The binder covers a surface made of short helical stretches and adjoining loops on an XRE family transcriptional regulator from the Terrabacteria group. Charged side chains lie there beside small nonpolar patches and exposed backbone.

Target sequence, possibly one domain of the protein: MVGDVEVDGERLRRLRRERALSQQGLKRIAGVAQSTISELESGKRSAKLRTVRILAEALGVEPKELMKQTRARSSQASRRGTAAEG

Starting binder, an 83-residue miniprotein: MSPELRREAARFLRRELRLAKRQLREQGTAESFFLSLVRLRRELARRGVPRAEIRRYLRRVQERAVAALRYGRDARFERFLRE

In silico complex, binder last:
């Protein structure tokens, strides 16, 4: 599936709640179906990159902040990985 | 953004933040502020502000608005608006 990314559902939910937004409120701002928002927050599906970008813009964050990776458990590893980059 | 347009946006945002803080106290939601940003984004685009510039501006607005609404950091929001 081209362009599909795994979404960090817990972070998506946190960012939404920090702004005092319901899922319906985020739907109204972003134009993304409420069922899609619910499923992404619960980890039940992936999303196209375009959908991630739309949500990130609505929440005022970088798309990377919504993407799932090993980053949450290996933040120390990413610092070790910077040795090759300035 | 022209200085004039930036001042117009700042006046709009000050008003919307005040309304949202009241809404948060009375109703437990600040949704109105973030919905108003949809309209501001459209207006800035209509005025010819480049899309990338609008994104940068609104990201900074949102970051400071969250801080003001949840943590009481209103001075940071105002300082940004005066830049």
């Amino acid at each position: 599936m081209v362009g599909d990314v795994e979404v960090d559902g817990e972070r998506l939910r946190r960012l939404r709640r920090e702004r005092a937004l319901s899922q319906q409120g985020l739907k109204r701002i972003a134009g993304v179906a409420q069922s899609t928002i619910s499923e992404l927050e619960s980890g039940k599906r992936s999303a196209k990159l375009r959908t991630v970008r739309i949500l990130a813009e609505a929440l005022g964050v970088e798309p990377k902040e919504l993407m799932k990776q090993t980053r949450a458990r290996s933040s120390q590893a990413s610092r070790r990985g910077t040795a090759a980059e300035g | 953004m022209s200085p004039e347009l930036r001042r117009e946006a700042a006046r709009f945002l000050r008003r919307e933040l005040r309304l949202a803080k009241r809404q948060l106290r009375e109703q437990g939601t600040a949704e109105s502020f973030f919905l108003s940003l949809v309209r501001l984004r459209r207006e800035l685009a209509r005025r010819g502000v480049p899309r990338a510039e609008i994104r940068r501006y609104l990201r900074r607005v949102q970051e400071r608005a969250v801080a003001a609404l949840r943590y009481g950091r209103d001075a940071r929001f105002e300082r940004f608006l005066r830049e």

The binder's second helix lies against target Arg19, Leu21, Arg28 and Ile29 and reaches Glu57. Its third helix runs past target Glu18, Arg19 and the stretch from Ala58 to Glu62. All structures and binding outcomes here are computed predictions, not experimental measurements. Each variant carries substitutions in the binder and is compared with the best design so far.

Changing arginine 59 to tyrosine, in the third helix, gives what is expected to be a much weaker binder. Arg59 lies against target Gly60 and forms a salt bridge with Glu62, whereas the variant cannot be placed reliably on the target. A rigid aromatic ring may suit this loop poorly.

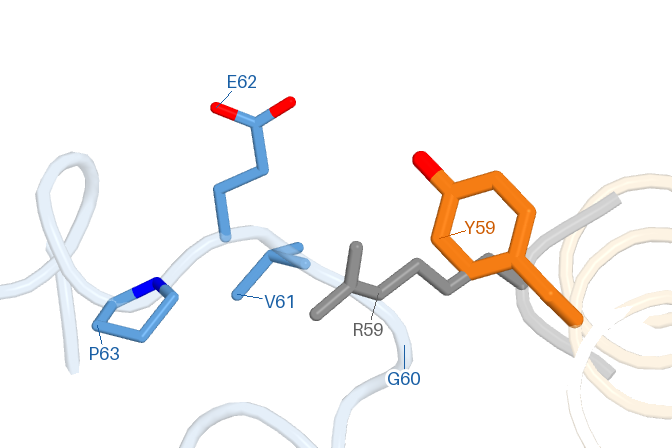
Arginine 59 to tyrosine near target Gly60, Val61, Glu62 and Pro63, with the old side chain gray, the new one orange and the target blue. These views use one predicted model apiece and draw its polar contacts as dashes; some don't hold up in repeat predictions, and the text doesn't count them.

With arginine 41 to glutamine, in the second helix, the variant is expected to be a far weaker binder. Arg41 forms a salt bridge with target Glu57, which the shorter, neutral glutamine only grazes. Binder Arg59 also loses its bridge to target Glu62. Reach and positive charge both seem useful at position 41.

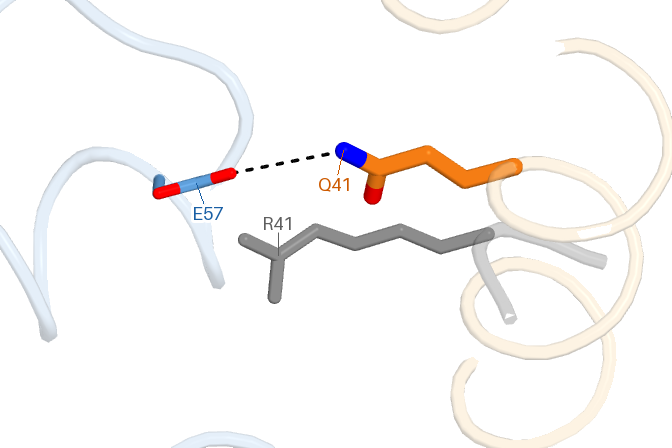
Arginine 41 to glutamine beside target Glu57.

Glutamate 31 to glycine is also expected to make a much weaker binder. In the second helix, Glu31 rests against target Leu21 and pairs with Arg28; with glycine, no dependable arrangement emerges. The substitution removes the charge and may also loosen the helix.

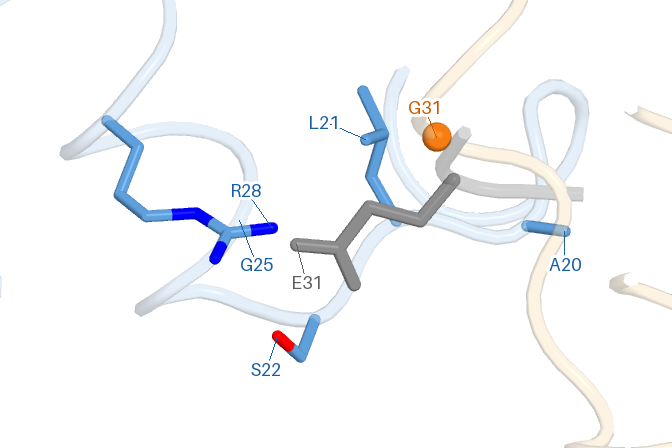
Glutamate 31 to glycine near target Leu21, Gly25 and Arg28.

Alanine 30 to valine, in the loop before that helix, is expected to yield a far weaker binder. Ala30 only brushes target Arg19 and Ala20, yet the variant's placement becomes uncertain. A branched side chain may crowd the loop or alter its shape.

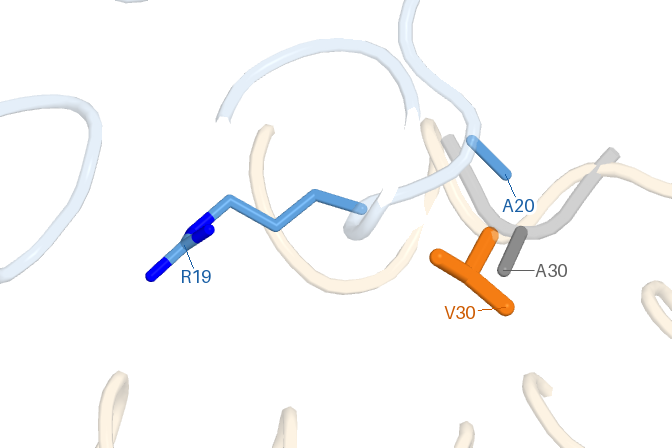
Alanine 30 to valine beside target Arg19 and Ala20.

Substituting arginine 55 to tyrosine in the third helix is expected to give a much weaker binder. Arg55 has just a glancing contact with target Glu57, while tyrosine hydrogen bonds to the backbone of Val61. These contacts do not explain the drop, though losing positive charge near target Glu57 and Glu62 could matter.

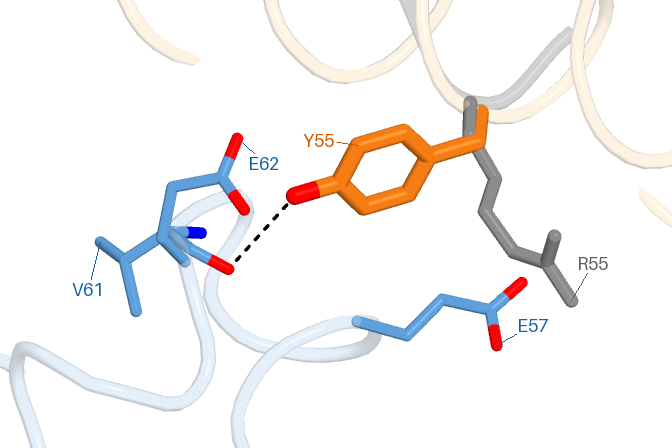
Arginine 55 to tyrosine near target Glu57, Val61 and Glu62.

The valine 66 to tyrosine variant is expected to be a far weaker binder. Val66, in the third helix, sits against target Arg19, and with tyrosine the complex has no trustworthy geometry. The space probably cannot hold a large ring.

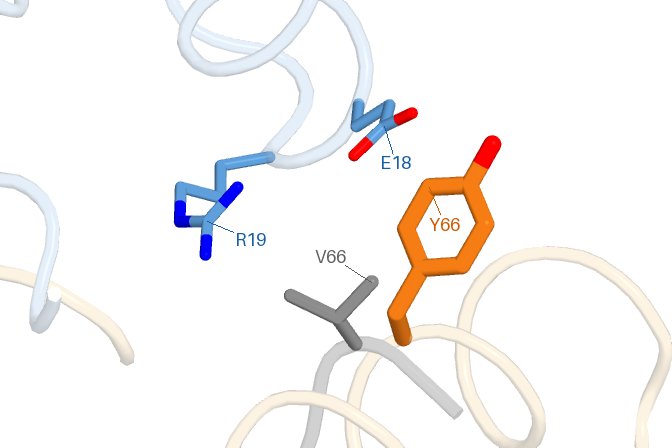
Valine 66 to tyrosine beside target Glu18 and Arg19.

Arginine 70 to glutamine, farther along that helix, is expected to give a stronger binder. Arg70 touches target Glu18 without forming a salt bridge. Glutamine keeps the contact and adds a hydrogen bond to that residue's backbone, suggesting that a shorter amide fits better. Binder Val66 now also meets target Glu18, while binder Glu31 leaves target Leu21. This becomes the best design so far.

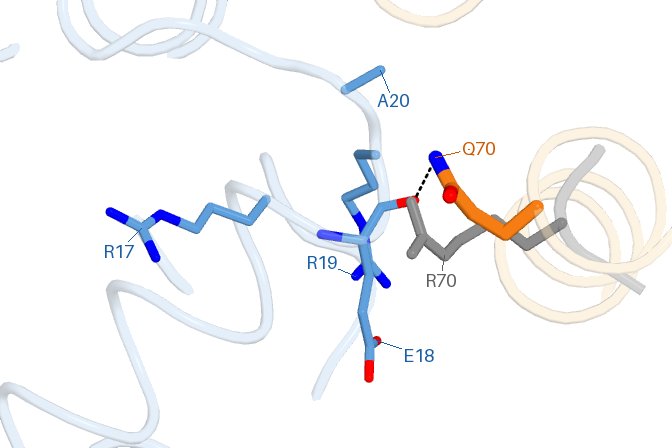
Arginine 70 to glutamine near target Arg17, Glu18, Arg19 and Ala20.

With arginine 59 to glutamine, the design is expected to be a stronger binder again. The salt bridge to target Glu62 becomes a hydrogen bond, and glutamine settles against Gly60. Given the tyrosine result, this position seems to favor a slim, flexible hydrogen bond donor, with charge optional. Gln59 is carried forward alongside Gln70.

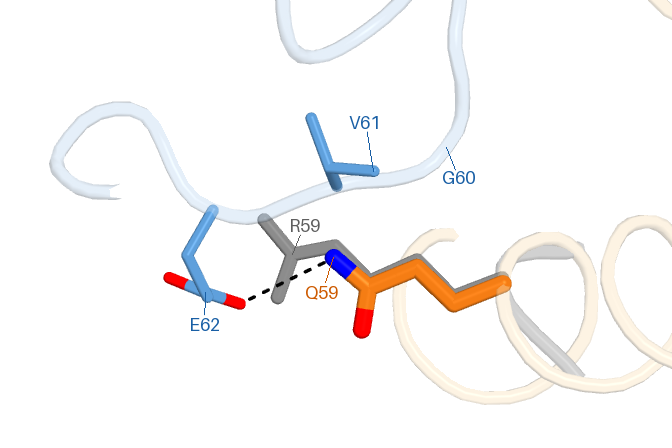
Arginine 59 to glutamine beside target Gly60, Val61 and Glu62.

Together, glutamate 16 to glutamine, glutamate 63 to arginine and arginine 64 to tyrosine are expected to make a stronger binder. Position 16 is in the first helix and the others are in the third. None holds a lasting contact with the target before or after, so contacts do not explain the gain. Overall charge or helix stability may contribute, but no single substitution can be credited. All three join the best design so far.

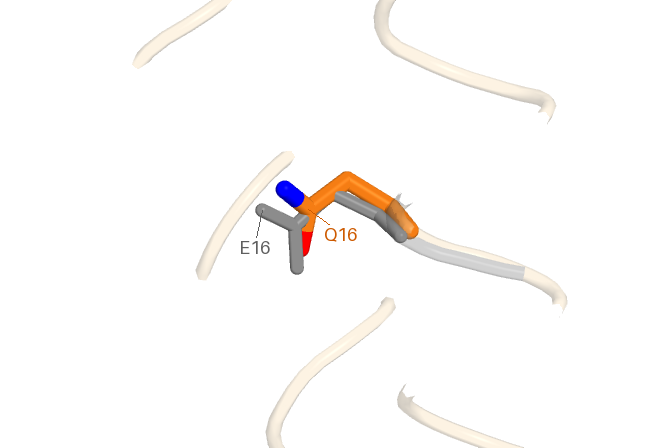
Glutamate 16 to glutamine, with no target residue close enough to draw.

Phenylalanine 34 to aspartate is expected to produce a much weaker binder. Phe34, in the second helix, nestles against target Arg19 and Ile29, and the aspartate variant finds no convincing position. Even with an arginine nearby, a small acid is probably a poor replacement for a broad nonpolar face.

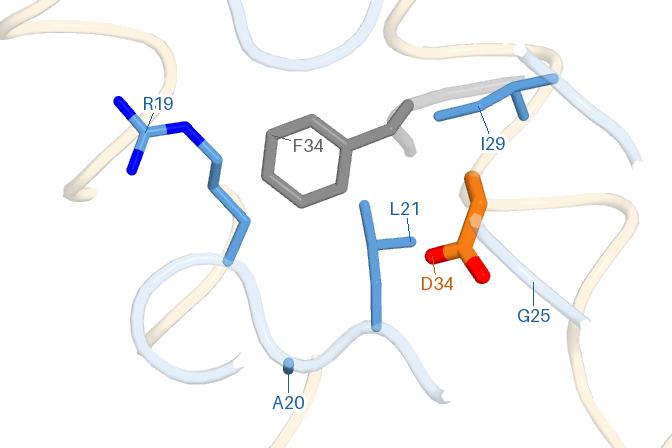
Phenylalanine 34 to aspartate near target Arg19, Leu21 and Ile29.

For phenylalanine 34 to leucine, a far weaker binder is likewise expected. Leucine touches target Arg19 and Ile29 and adds Leu21, while binder Glu31 gains contact with target Gly25. However, binder Thr29 loses its hydrogen bond to the backbone of target Ala20, and binder Gln62 leaves target Gly60. The ring's shape may help seat the whole interface in a way that hydrophobicity alone cannot.

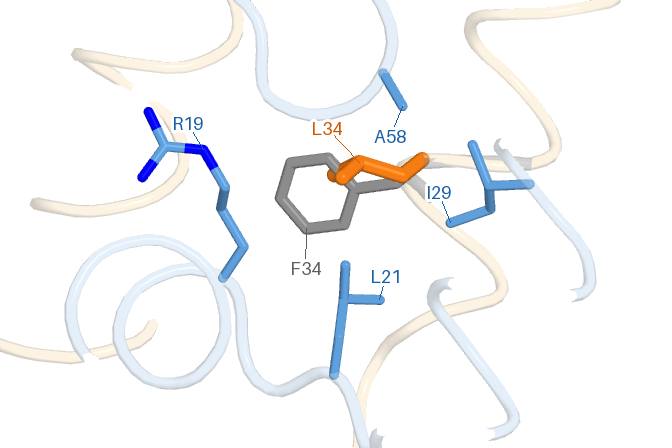
Phenylalanine 34 to leucine among target Arg19, Leu21, Ile29 and Ala58.

The valine 38 to alanine variant is expected to be a weaker binder. By now Val38, in the second helix, only skims target Ile29. Alanine makes no lasting contact, and binder Phe34 also loses Ile29, so valine may support the neighboring ring.

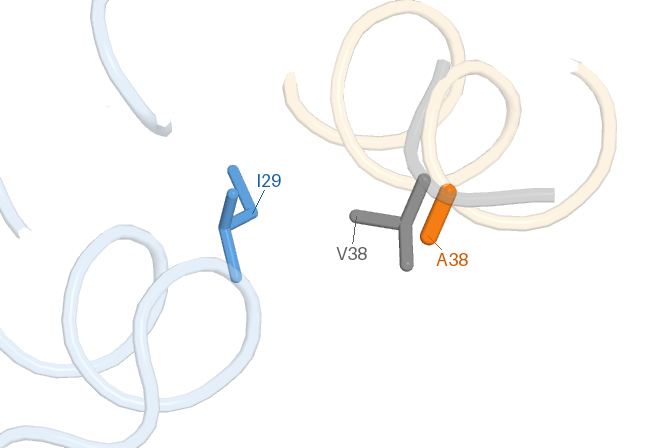
Valine 38 to alanine beside target Ile29.

Leucine 35 to phenylalanine, in the same helix, is expected to give a weaker binder too. Leu35 lies against target Arg28 and Ile29. The new ring retains only Ile29, which binder Phe34 no longer touches. The extra bulk plausibly disturbs how the two side chains share this patch.

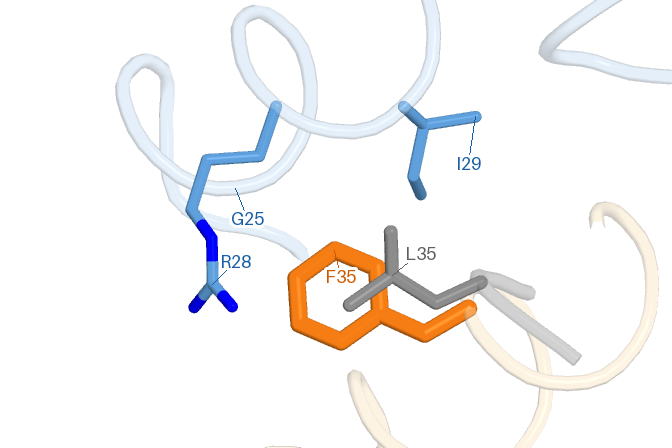
Leucine 35 to phenylalanine near target Gly25, Arg28 and Ile29.

Changing glutamine 62 to tyrosine, in the third helix, is expected to leave a much weaker binder. Gln62 hydrogen bonds to target Arg19 and the Ala58 backbone while touching Leu59 and Gly60. Tyrosine keeps the backbone bond and those contacts, and leans on Ala58, but loses the bond to Arg19. Binder Phe34 also parts from target Ile29, and binder Gln59 from target Gly60. The compact amide appears better at linking the two target segments.

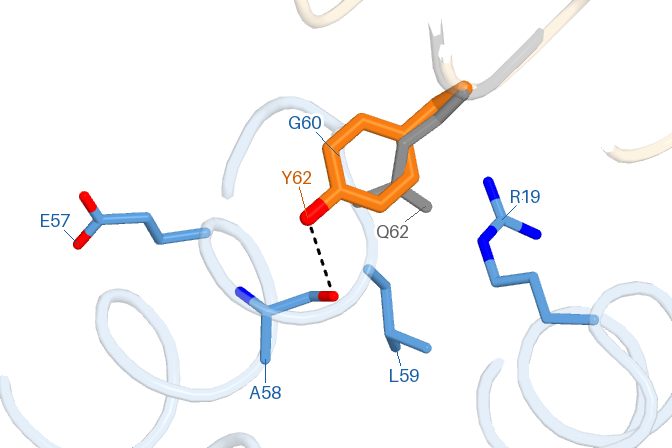
Glutamine 62 to tyrosine near target Arg19, Ala58, Leu59 and Gly60.

A variant combining alanine 30 to valine, phenylalanine 34 to tyrosine and leucine 35 to alanine is expected to be a far weaker binder. Beforehand, Ala30 shares a backbone hydrogen bond with target Ala20, Phe34 meets target Arg19 and Ile29, and Leu35 meets target Arg28 and Ile29. Afterward, no reliable complex is predicted. Val30 was damaging alone in the starting design, so the other substitutions cannot be judged separately.

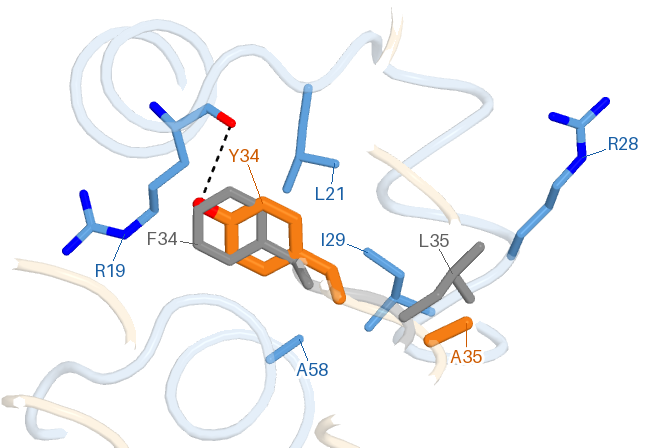
Phenylalanine 34 to tyrosine and leucine 35 to alanine near target Arg19, Arg28 and Ile29.

Glutamate 31 to tyrosine, phenylalanine 34 to leucine and valine 66 to arginine together are expected to make a much weaker binder. The original residues supply the salt bridge to target Arg28 and contacts with Glu18, Arg19 and Ile29, while the variant's position is unresolved. Leu34 already carries a large penalty alone, leaving the effects of Tyr31 and Arg66 unknown.

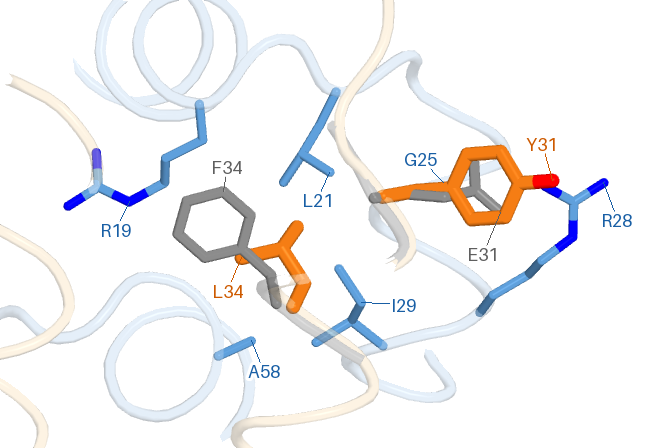
Glutamate 31 to tyrosine and phenylalanine 34 to leucine, laid onto the earlier design's pose near target Arg19, Arg28 and Ile29.

Valine 66 to tyrosine, now in the best design so far, is again expected to give a far weaker binder. Val66 here touches both target Glu18 and Arg19, and tyrosine once more leaves the placement in doubt. The intervening substitutions apparently make no room for it.

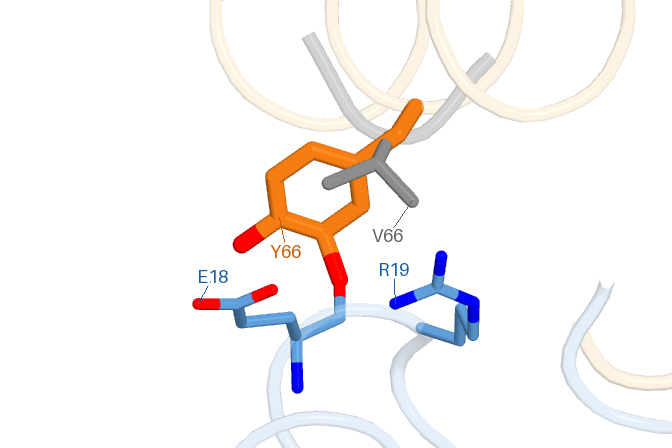
Valine 66 to tyrosine in the updated design, beside target Glu18 and Arg19.

With valine 66 to isoleucine, a weaker binder is expected. Isoleucine keeps target Arg19 but loses Glu18. Binder Gln70 also stops resting against target Glu18, and binder Gln62 against target Gly60. Even one extra carbon may nudge the helix out of place, consistent with the larger penalty for tyrosine.

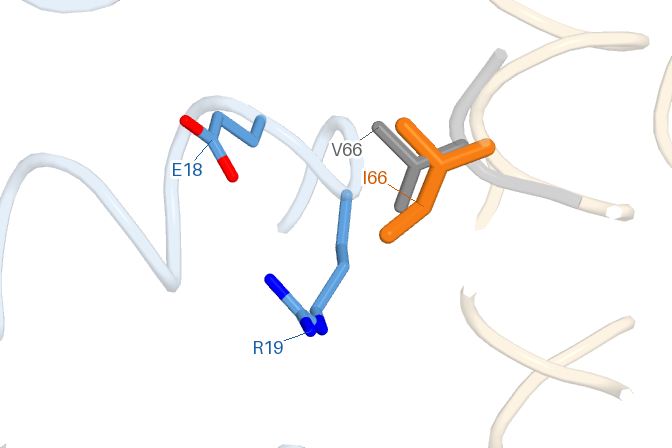
Valine 66 to isoleucine beside target Glu18 and Arg19.

The best design overall carries Gln16, Gln59, Arg63, Tyr64 and Gln70. It is expected to be a much stronger binder than the starting design, and its interface is predicted with confidence.

Final sequence: MSPELRREAARFLRRQLRLAKRQLREQGTAESFFLSLVRLRRELARRGVPRAEIRRYLQRVQRYAVAALQYGRDARFERFLRE

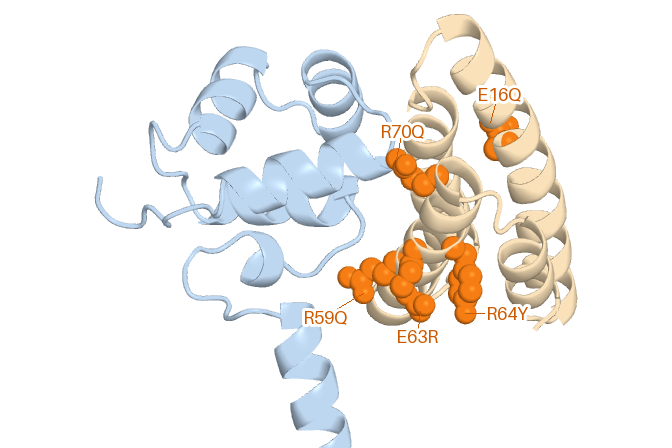
The whole final complex, with the target pale blue, the binder pale orange and side chains that differ from the start as orange spheres.

Against this target, the predictions favor a closely fitted nonpolar center: binder Phe34 against target Arg19 and Ile29, Leu35 against Arg28 and Ile29, Val38 in support, and a small Val66 beside target Glu18 and Arg19. Around it, they favor complementary charges, with binder Glu31 facing target Arg28, binder Arg41 facing target Glu57, and binder Arg55, which in the final design pairs with target Glu62.

Along the third helix, they favor glutamines: Gln59 for target Glu62, Gln62 for target Arg19 and the Ala58 backbone, and Gln70 for the target Glu18 backbone. Binder Thr29 and a small Ala30 hold the loop against the backbone of target Ala20. Away from the interface, Gln16, Arg63 and Tyr64 are supported only as a set.

The predictions argue against new aromatic rings at binder positions 35, 55, 59, 62 and 66, added bulk at 30 or 66, trimming Val38, replacing Phe34, or removing the charges at 31 and 41.